The target is the hydrogenase assembly protein HypC from candidate division MSBL1.
Target sequence, numbered from its first residue: MCLAIPGKIIEVEGNKAVADFKGLEKGVRIDPLGEGVEPGDYILSHAGFAIQSIPEEEAQKTLDKFDEILKEGPEVAVG
Starting antibody, HC and LC variable domains, each numbered straight through from its own first residue: VH: QVQLQQSGAELMKPGASVKISCKATGYTLAEYLQEWVKQRPGHGLEWIGEINAFIKYENYNEKFKGKATFTADTSSNTAYMQLSSLTSEDSAVYYCARDNVGKLNAMDYWGQGTSVTVSS VL: DIKMTQSPSSMYASLGERVTITCKASQDISKWYSWFQQKPGKSPKTLIYRSSSLSDGVPSRFSGSGSGQDYSLTISSLEYEDMGIYYCLQGKKYPYTFGSGTKLEIK

Computed backbone of the complex, before any changes:
């Protein structure tokens, strides 16, 4: 099972966005998701492309799991 | 040590087609955007378009639609651009470049260029 | 298409001098622009991306600034190796477009 860090969209401009991946801001291309991506939306990305929109509830569960991993020690799942 | 190694110079006749290769080392081609750029003496640089083969994404400058076609072979980590129906206007140096979307760093690494000369 | 008006088209400067090259976009491109250096016989090399961020391995004497439609590249103290042609690029709106270039020569 592969656990990916969801990105929270911070800023959108055209087909480009900035998303926050647990404190790490990265550029993403939102072309694959089409129209309607807004700040606050959660996405999964691959190769810098937002490939899936996910519900906030699902995103938060995943983020909570990463928080638990970080509390238990430096087993790093960055990137 | 990211490198983009392009195929060698081509001398072509009008009406022919040419395929330029761009082999990436030091990174996985499918994980980035590949850009293609044309440079003619005295005309500066022109963006041709971009491709990501993994998500099957291509975007062409309207000026080059029908002229340029992008492909990629992920198993050889190589991108290609084909130019069709060559004319003297297509004589130029062509570059591939990597787009680092995560850093919002367009064209952070460039190939060495491929010279295409179309004779009459 | 967004037109990038780059100036000057060429210039001479002495070693150690401060050099500024400008690029004006025909519309607001925010921070979606880059600067490239092309030395004679070589491919372009990215110097600055996202308006002011230095690419890896680029000397700190290079800096980028600007906003909206007006952008500049500054070389704080010119070195002999800085001779070449400099291009700006806007990456906000398709098609991506380059400035026409500035040839920098050392006198």
């Amino acid at each position: 099972m592969c656990l990916a860090i969801p990105g929270k969209i911070i800023e959108v401009e055209g087909n480009k966005a900035v998303a926050d991946f647990k404190g790490l801001e990265k550029g993403v291309r939102i072309d694959p998701l089409g129209e309607g991506v807004e700040p606050g939306d959660y996405i999964l990305s691959h190769a810098g492309f937002a490939i899936q929109s996910i519900p906030e509830e699902e995103a938060q569960k995943t983020l909570d799991k990463f928080d638990e991993i970080l509390k238990e020690g430096p087993e790093v799942a960055v990137g | 040590q990211v490198q983009l190694q392009q195929s060698g110079a081509e001398l072509m006749k009008p009406g022919a087609s040419v395929k330029i290769s761009c082999k990436a080392t030091g990174y996985t081609l499918a994980e980035y955007l590949q850009e293609w750029v044309k440079q003619r003496p005295g005309h500066g640089l022109e963006w041709i378009g971009e491709i990501n083969a993994f998500i099957k994404y291509e975007n062409y400058n309207e000026k080059f639609k029908g002229k340029a076609t992008f492909t990629a072979d992920t198993s050889s980590n190589t991108a290609y651009m084909q130019l069709s129906s060559l004319t003297s206007e297509d004589s130029a140096v062509y570059y591939c470049a990597r787009d680092n979307v995560g850093k919002l760093n367009a064209m952070d690494y460039w190939g060495q260029g491929t010279s295409v000369t179309v004779s009459s | 298409d967004i037109k990038m008006t780059q100036s000057p088209s060429s210039m001479y400067a002495s070693l150690g001098e401060r050099v500024t090259i400008t690029c004006k976009a025909s519309q607001d491109i925010s921070k979606w622009y880059s600067w490239f250096q092309q030395k004679p016989g070589k491919s372009p090399k990215t110097l600055i991306y996202r308006s002011s961020s230095l690419s890896d391995g680029v000397p700190s004497r290079f800096s980028g600034s600007g906003s909206g439609q007006d952008y500049s590249l500054t070389i704080s103290s010119l070195e002999y190796e800085d001779m070449g042609i400099y291009y700006c690029l806007q990456g906000k709106k398709y098609p991506y477009t380059f400035g026409s270039g500035t040839k920098l020569e050392i006198k």
Every structure and every verdict on binding below is computed, and no experiment stands behind any of them.

Is the HC Y57L + LC Y96R mutant predicted to improve on the incumbent, the best design so far (here, the starting antibody)? HC Y57, in CDR-H2, hydrogen-bonds to the target's R29 and D31 and rests against D31 and F49. LC Y96, in CDR-L3, lightly grazes the target's K16 and R29.
Prediction: No, it's a step backward, and the incumbent stays. L57 keeps only its contact with D31, and R96 finds no lasting partner. A likely reason is that leucine cannot replace tyrosine's hydrogen bonds, though the LC swap may share the blame.

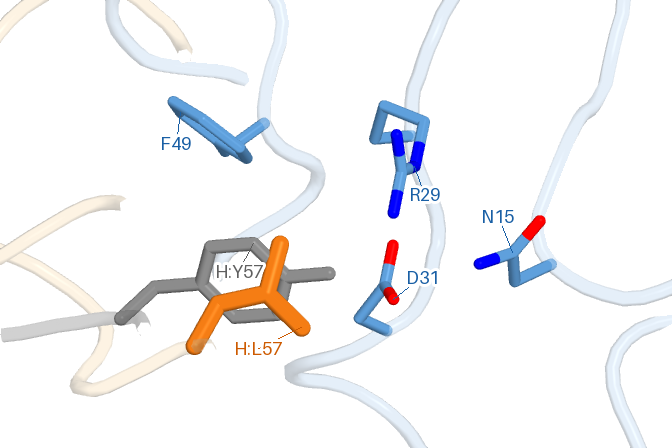
HC Y57L with the target's N15, R29, D31 and F49; the old side chain is gray, the new one orange and the target blue. Here and below, any dashes link polar atoms that lie close in one sampled model; the text follows the consensus of the predictions, so the two can differ.

I'm tempted to drop HC N52D + LC Y96V from the panel. Would that mean missing a better predicted binder? HC N52, in CDR-H2, sits against the target's F49; LC Y96 again only grazes K16 and R29.
Prediction: No, drop it; binding declines by a wide margin. The model cannot place this mutant reliably, so there are no new contacts to read. Perhaps the negative charge of D52 suits greasy F49 poorly, but the two swaps are not separated.

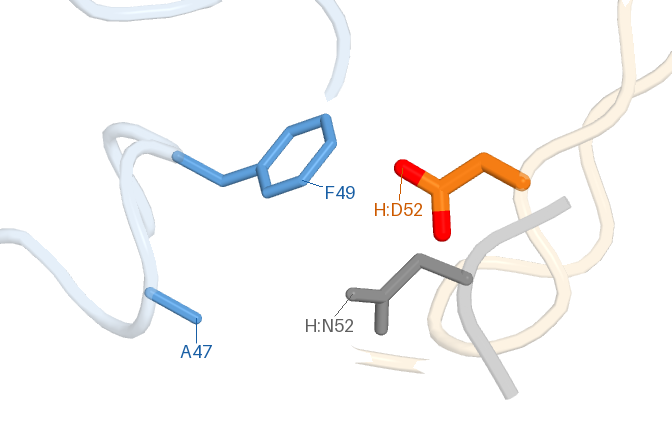
HC N52D with the target's A47 and F49.

Is predicted binding better after HC F54L + Y57R, or not? Both residues are in CDR-H2. F54 lies on the target's H46, while Y57 bonds to R29 and D31 and touches F49.
Prediction: Not better; about unchanged, so the incumbent stays. L54 now reaches F49 as well as H46, and the side chain of R57 bonds to the backbone of D31. The extra greasy contact from L54 may offset what is lost with the tyrosine.

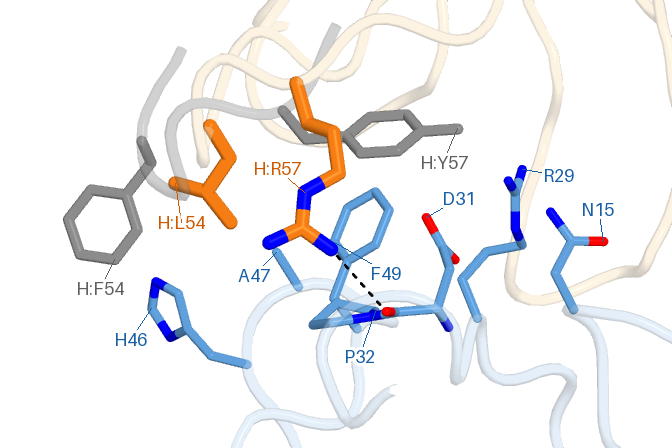
HC F54L and Y57R with the target's N15, R29, D31, P32, H46, A47 and F49.

Briefly: HC L33Q + Y57D with LC Y94R + Y96T, and predicted binding? HC L33, in CDR-H1, covers the target's F49, and HC Y57 has the contacts already described. In CDR-L3, LC Y94 hydrogen-bonds to N15 and R29, and Y96 grazes K16 and R29.
Prediction: Impairs it, severely. No trustworthy pose emerges. One plausible factor is R94, which brings a positive charge toward the target's own R29, but four swaps arrive together and none can be singled out.

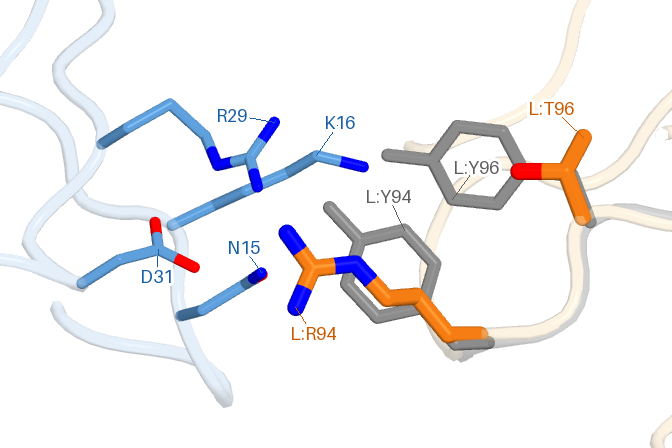
LC Y94R and Y96T, laid onto the earlier design's pose, with the target's N15, K16, R29 and D31.

Choose one label for HC I55L + V101I + G102D with LC W32Q: beneficial, detrimental, or neutral. HC I55, in CDR-H2, touches the target's F49. In CDR-H3, V101 lies over V28, R29 and G48, and G102 pairs backbone to backbone with G27. LC W32, in CDR-L1, bonds to E13 and rests on E13 and K16.
Prediction: Beneficial. All four swaps carry forward in a new incumbent. L55 still covers F49, I101 now reaches F49 too, and D102 keeps the backbone pairing. Q32 bonds to both E13 and K16, and LC R50 gains a salt bridge with E13. The larger I101 probably covers more greasy surface, but the credit belongs to the set.

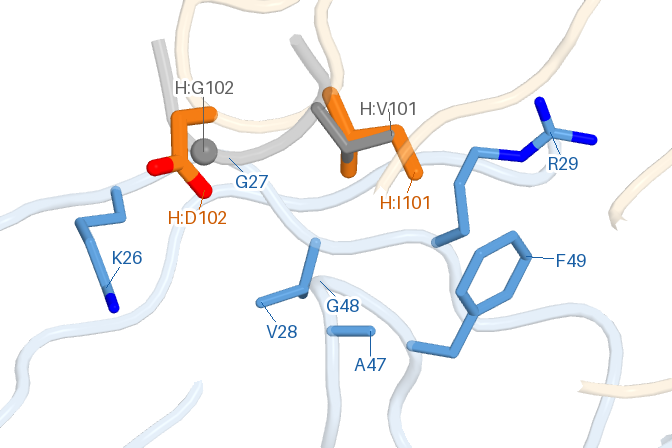
HC V101I and G102D with the target's K26, G27, V28, R29, A47, G48 and F49.

Is the HC L33F + L104I, LC K31P + Y96W mutant predicted to improve on the new incumbent? HC L33 touches the target's R29 and F49, and HC L104, in CDR-H3, lies on K16 and G27. LC K31, in CDR-L1, forms a salt bridge with E11, while LC Y96 grazes N15, K16 and R29.
Prediction: No, it's a large step backward. The pose is too uncertain to give contacts. Proline carries no charge, so losing K31's attraction to E11 is a reasonable suspect, though not an isolated one.

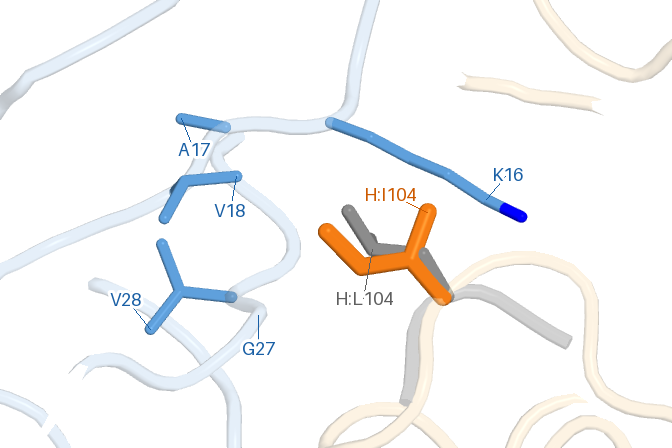
HC L104I with the target's K16, A17, V18, G27 and V28.

I'm tempted to drop HC D102Y + LC Q32K. Would that mean missing a better predicted binder? HC D102 pairs with the target's G27 through its backbone. LC Q32 bonds to E13 and K16 and rests against E13.
Prediction: No, drop it; binding falls sharply. Again the model offers no dependable arrangement. K32 would put a positive charge near the target's K16, which may hurt, but the swap to tyrosine could matter as much.

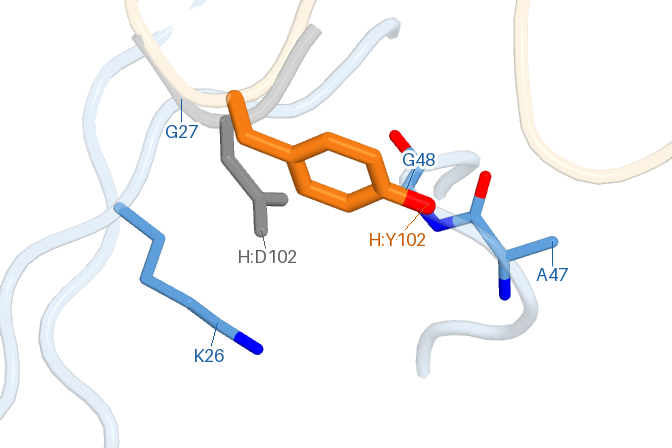
HC D102Y, laid onto the earlier design's pose, with the target's K26, G27, A47 and G48.

Is predicted binding better after LC K92F, or not? K92, in CDR-L3, touches the target's G14 in the incumbent.
Prediction: Better, yes, and F92 carries forward. It covers E13 as well as G14, and its backbone now pairs with that of N15. Elsewhere, LC Y96 gains a bond to K16, while Q32 loses its own. This swap stands alone, so the gain is its own; the broad aromatic ring probably covers this surface better than lysine's slim chain.

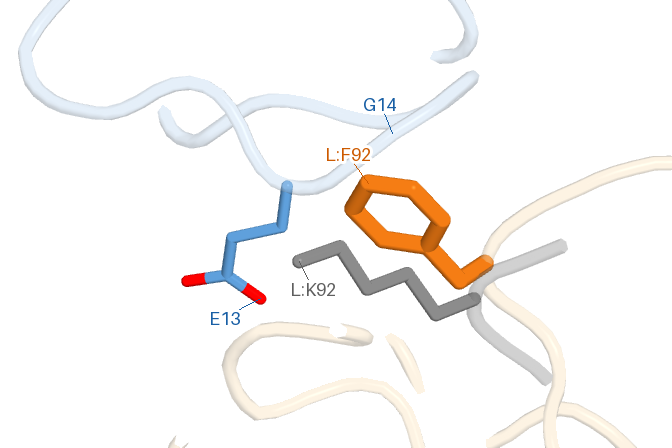
LC K92F with the target's E13 and G14.

Briefly: LC S53N + Y94T and predicted binding? S53, in CDR-L2, has no steady contact with the target. Y94, in CDR-L3, hydrogen-bonds to R29 and D31.
Prediction: Improves it, and both swaps join the incumbent. N53 still touches nothing steadily, and T94 only skims N15 and R29. HC Y57, however, regains a bond to R29. The smaller threonine may leave R29 freer for that tyrosine, but the contacts do not fully explain the gain.

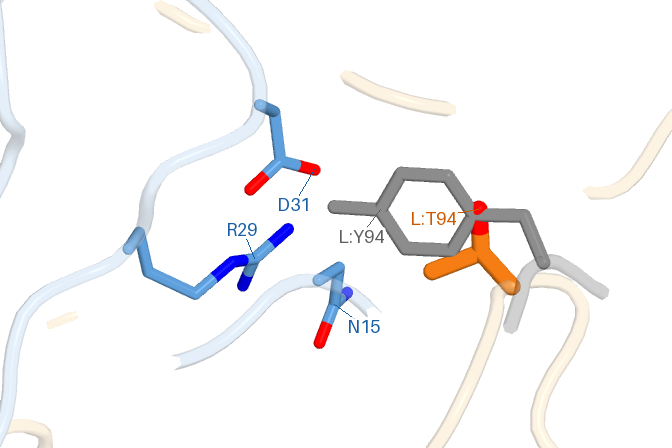
LC Y94T with the target's N15, R29 and D31.

Choose one label for HC L33R + L55E with LC S30Y + T94N: beneficial, detrimental, or neutral. HC L33 covers the target's F49, and HC L55 spans H46, A47 and F49. LC S30, in CDR-L1, touches E13, and T94 skims N15 and R29.
Prediction: Detrimental, strongly so. No reliable pose survives. Two charged side chains aimed at the greasy surface around F49 are a likely cause, although the LC swaps are not ruled out.

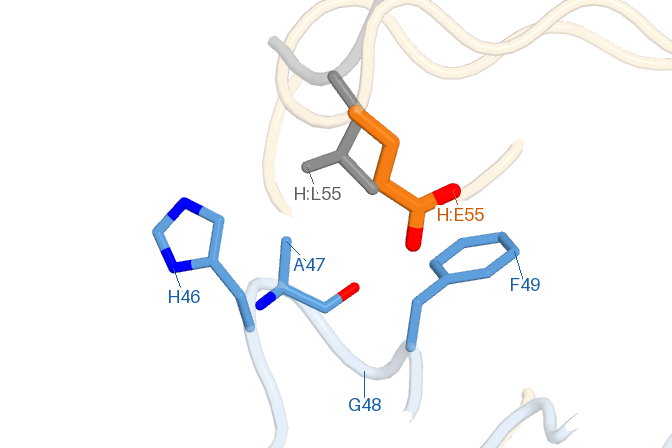
HC L55E, laid onto the earlier design's pose, with the target's H46, A47, G48 and F49.

Is the LC G91Q mutant predicted to improve on the incumbent? G91, in CDR-L3, uses its backbone to bond to the target's K16.
Prediction: No, it's a step backward. Q91 keeps that backbone bond, but neighboring LC Q32 loses its packing against K16. With only one swap made, the added bulk at 91 is the probable culprit.

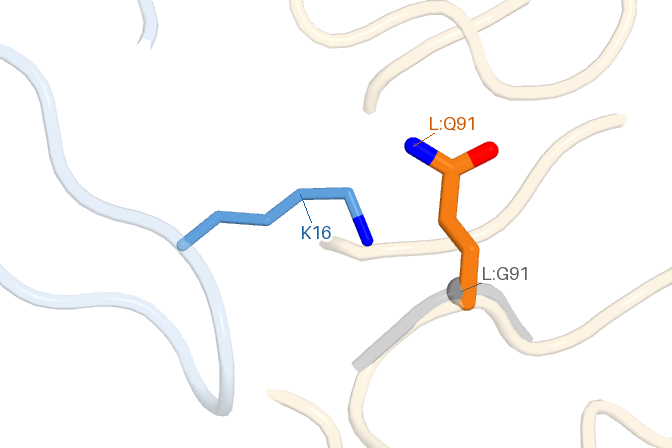
LC G91Q with the target's K16.

I'm tempted to drop HC L104K. Would that mean missing a better predicted binder? L104 lies against the target's K16 and G27.
Prediction: No, drop it; binding drops steeply. The pose is lost, and this single swap is responsible. Lysine probably sets a positive charge against the target's K16 where a neutral, greasy side chain had been.

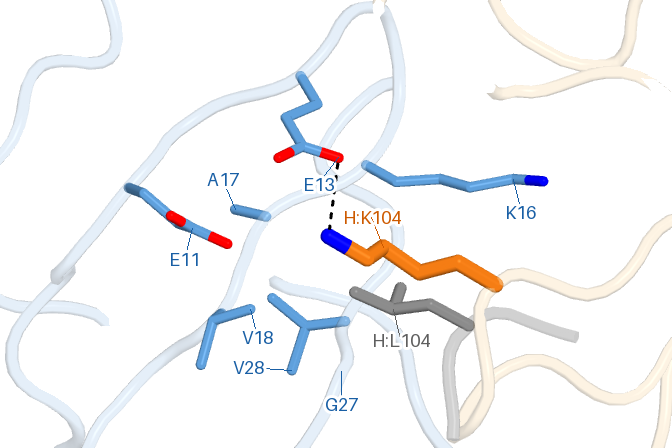
HC L104K with the target's E11, E13, K16, A17, V18, G27 and V28.

Is predicted binding better after HC T28I + E58I + D102E + K103L, or not? Only D102 touches the target steadily, resting on K26 and pairing with G27 through its backbone.
Prediction: Not better; about the same, so the incumbent stays. E102 keeps both contacts and adds a salt bridge with K26, while the other three still touch nothing. Aspartate's negative charge may already suit K26 well enough.

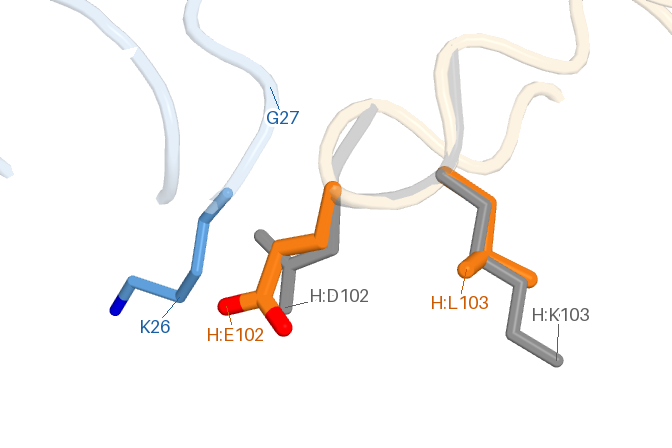
HC D102E and K103L with the target's K26 and G27.

Briefly: HC F54S with LC S30I + R50F + Y96W, and predicted binding? HC F54 covers the target's H46, and LC S30 touches E13. LC R50, in CDR-L2, forms salt bridges with E11 and E13, and LC Y96 hydrogen-bonds to N15 and K16.
Prediction: Impairs it. S54 merely skims H46 and A47, I30 and F50 rest on E13, and W96 lies on K16 and R29 without the old bonds. LC K31 also loses its salt bridge with E11. F50 has no charge to offer the two glutamates, a probable part of the loss.

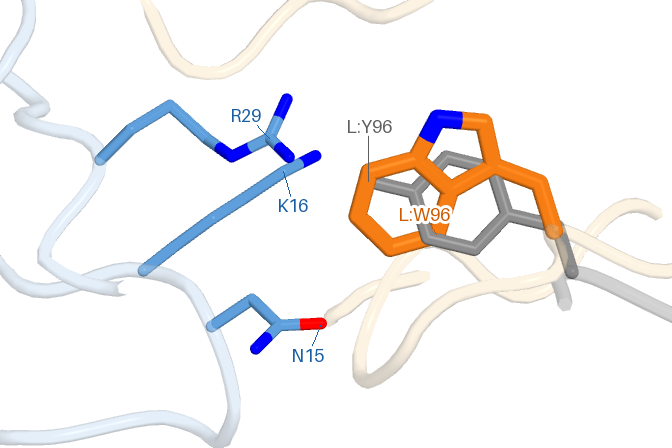
LC Y96W with the target's N15, K16 and R29.

Choose one label for HC L55V + I101Y with LC G91R + F92V: beneficial, detrimental, or neutral. HC L55 spans the target's H46, A47 and F49; I101 covers V28, R29, G48 and F49. LC G91 bonds to K16 through its backbone, and F92 covers E13 and G14 and pairs with N15.
Prediction: Detrimental. V55 loses A47, and Y101 rests on A47 and G48 and takes over the backbone pairing with G27 from D102. HC L104 loses its contacts. V92 keeps only its backbone pairing. R91 keeps its backbone bond but places its positive charge near K16, one likely penalty among several changes.

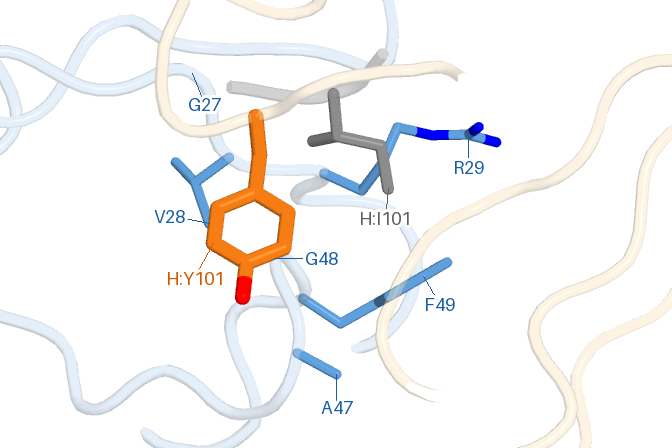
HC I101Y with the target's G27, V28, R29, A47, G48 and F49.

Is the HC L55V, LC K31N + G91A + F92L mutant predicted to improve on the incumbent? HC L55, LC G91 and LC F92 have the contacts just described for the incumbent, and LC K31 forms its salt bridge with the target's E11.
Prediction: No, it's a step backward. V55 reaches only F49, N31 touches nothing steadily, A91 keeps the backbone bond, and L92 holds E13 but loses G14 and N15. Neutral asparagine cannot pair with E11 as lysine does, which probably contributes.

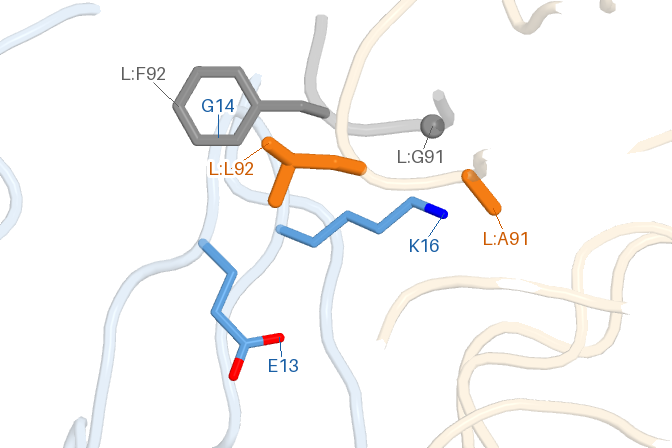
LC G91A and F92L with the target's E13, G14 and K16.

I'm tempted to drop HC Q34T + F54A + K56G with LC T94V. Would that mean missing a better predicted binder? HC Q34 and K56 have no steady contact. HC F54 covers the target's H46, and LC T94 skims N15 and R29.
Prediction: No, it binds about the same, and the incumbent stays. A54 only skims A47, and HC Y57 loses its bond to R29. In return, V94 bonds to N15 through its backbone, and HC N52 bonds to the backbone of A47 and touches F49. These gains may balance the losses.

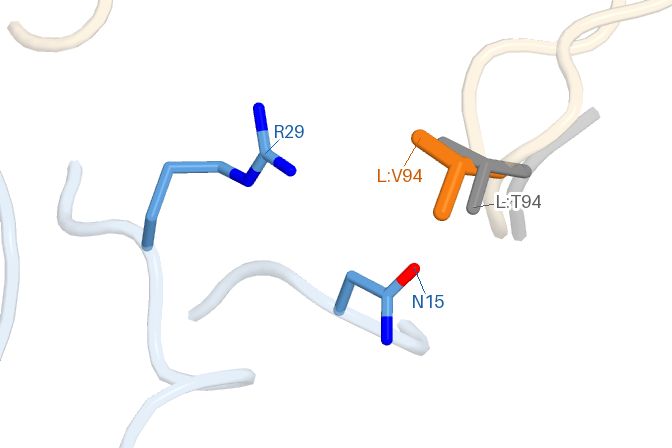
LC T94V with the target's N15 and R29.

The overall best is therefore the LC S53N + Y94T mutant, which also carries HC I55L + V101I + G102D and LC W32Q + K92F. It is predicted to bind far better than the starting antibody.
Final design, HC and LC: VH: QVQLQQSGAELMKPGASVKISCKATGYTLAEYLQEWVKQRPGHGLEWIGEINAFLKYENYNEKFKGKATFTADTSSNTAYMQLSSLTSEDSAVYYCARDNIDKLNAMDYWGQGTSVTVSS VL: DIKMTQSPSSMYASLGERVTITCKASQDISKQYSWFQQKPGKSPKTLIYRSSNLSDGVPSRFSGSGSGQDYSLTISSLEYEDMGIYYCLQGFKTPYTFGSGTKLEIK

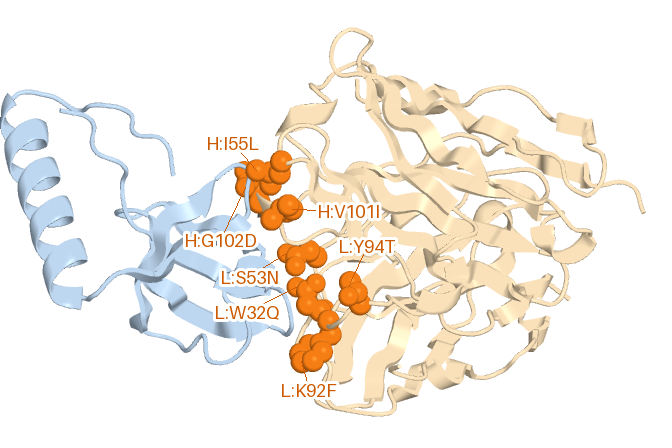
The whole final complex, target pale blue and binder pale orange, with the side chains that differ from the start as orange spheres.

What does this target want from a binder? The predictions favor greasy, uncharged side chains from HC against H46, A47, F49 and V28: L33, L55 and I101. HC 54 is more forgiving, since leucine and alanine there both came in sets that held level. HC L104 should stay neutral, because lysine alone is predicted to ruin the pose.

Near the target's positive residues, polar or negative groups fit. HC E50, never varied, forms a salt bridge with R29; HC Y57 can bond to R29; and HC 102 accepts aspartate or glutamate beside K26. LC Y96 bonds to N15 and K16, and every set that replaced it fell, though never in isolation.

The target's E11 and E13 favor positive LC residues, K31 and R50; sets that removed either charge did worse. LC F92 has the clearest support of any gain, having been tested alone. LC 91 is best kept as glycine, and LC 94 appears to suit a small, uncharged residue such as threonine or valine, though asparagine came in a set that failed.

What to avoid, on these predictions, is positive charge near K16 or R29, charge facing the greasy surface around F49, and added bulk at LC 91. Where swaps were made together, treat these lessons as leads rather than settled rules.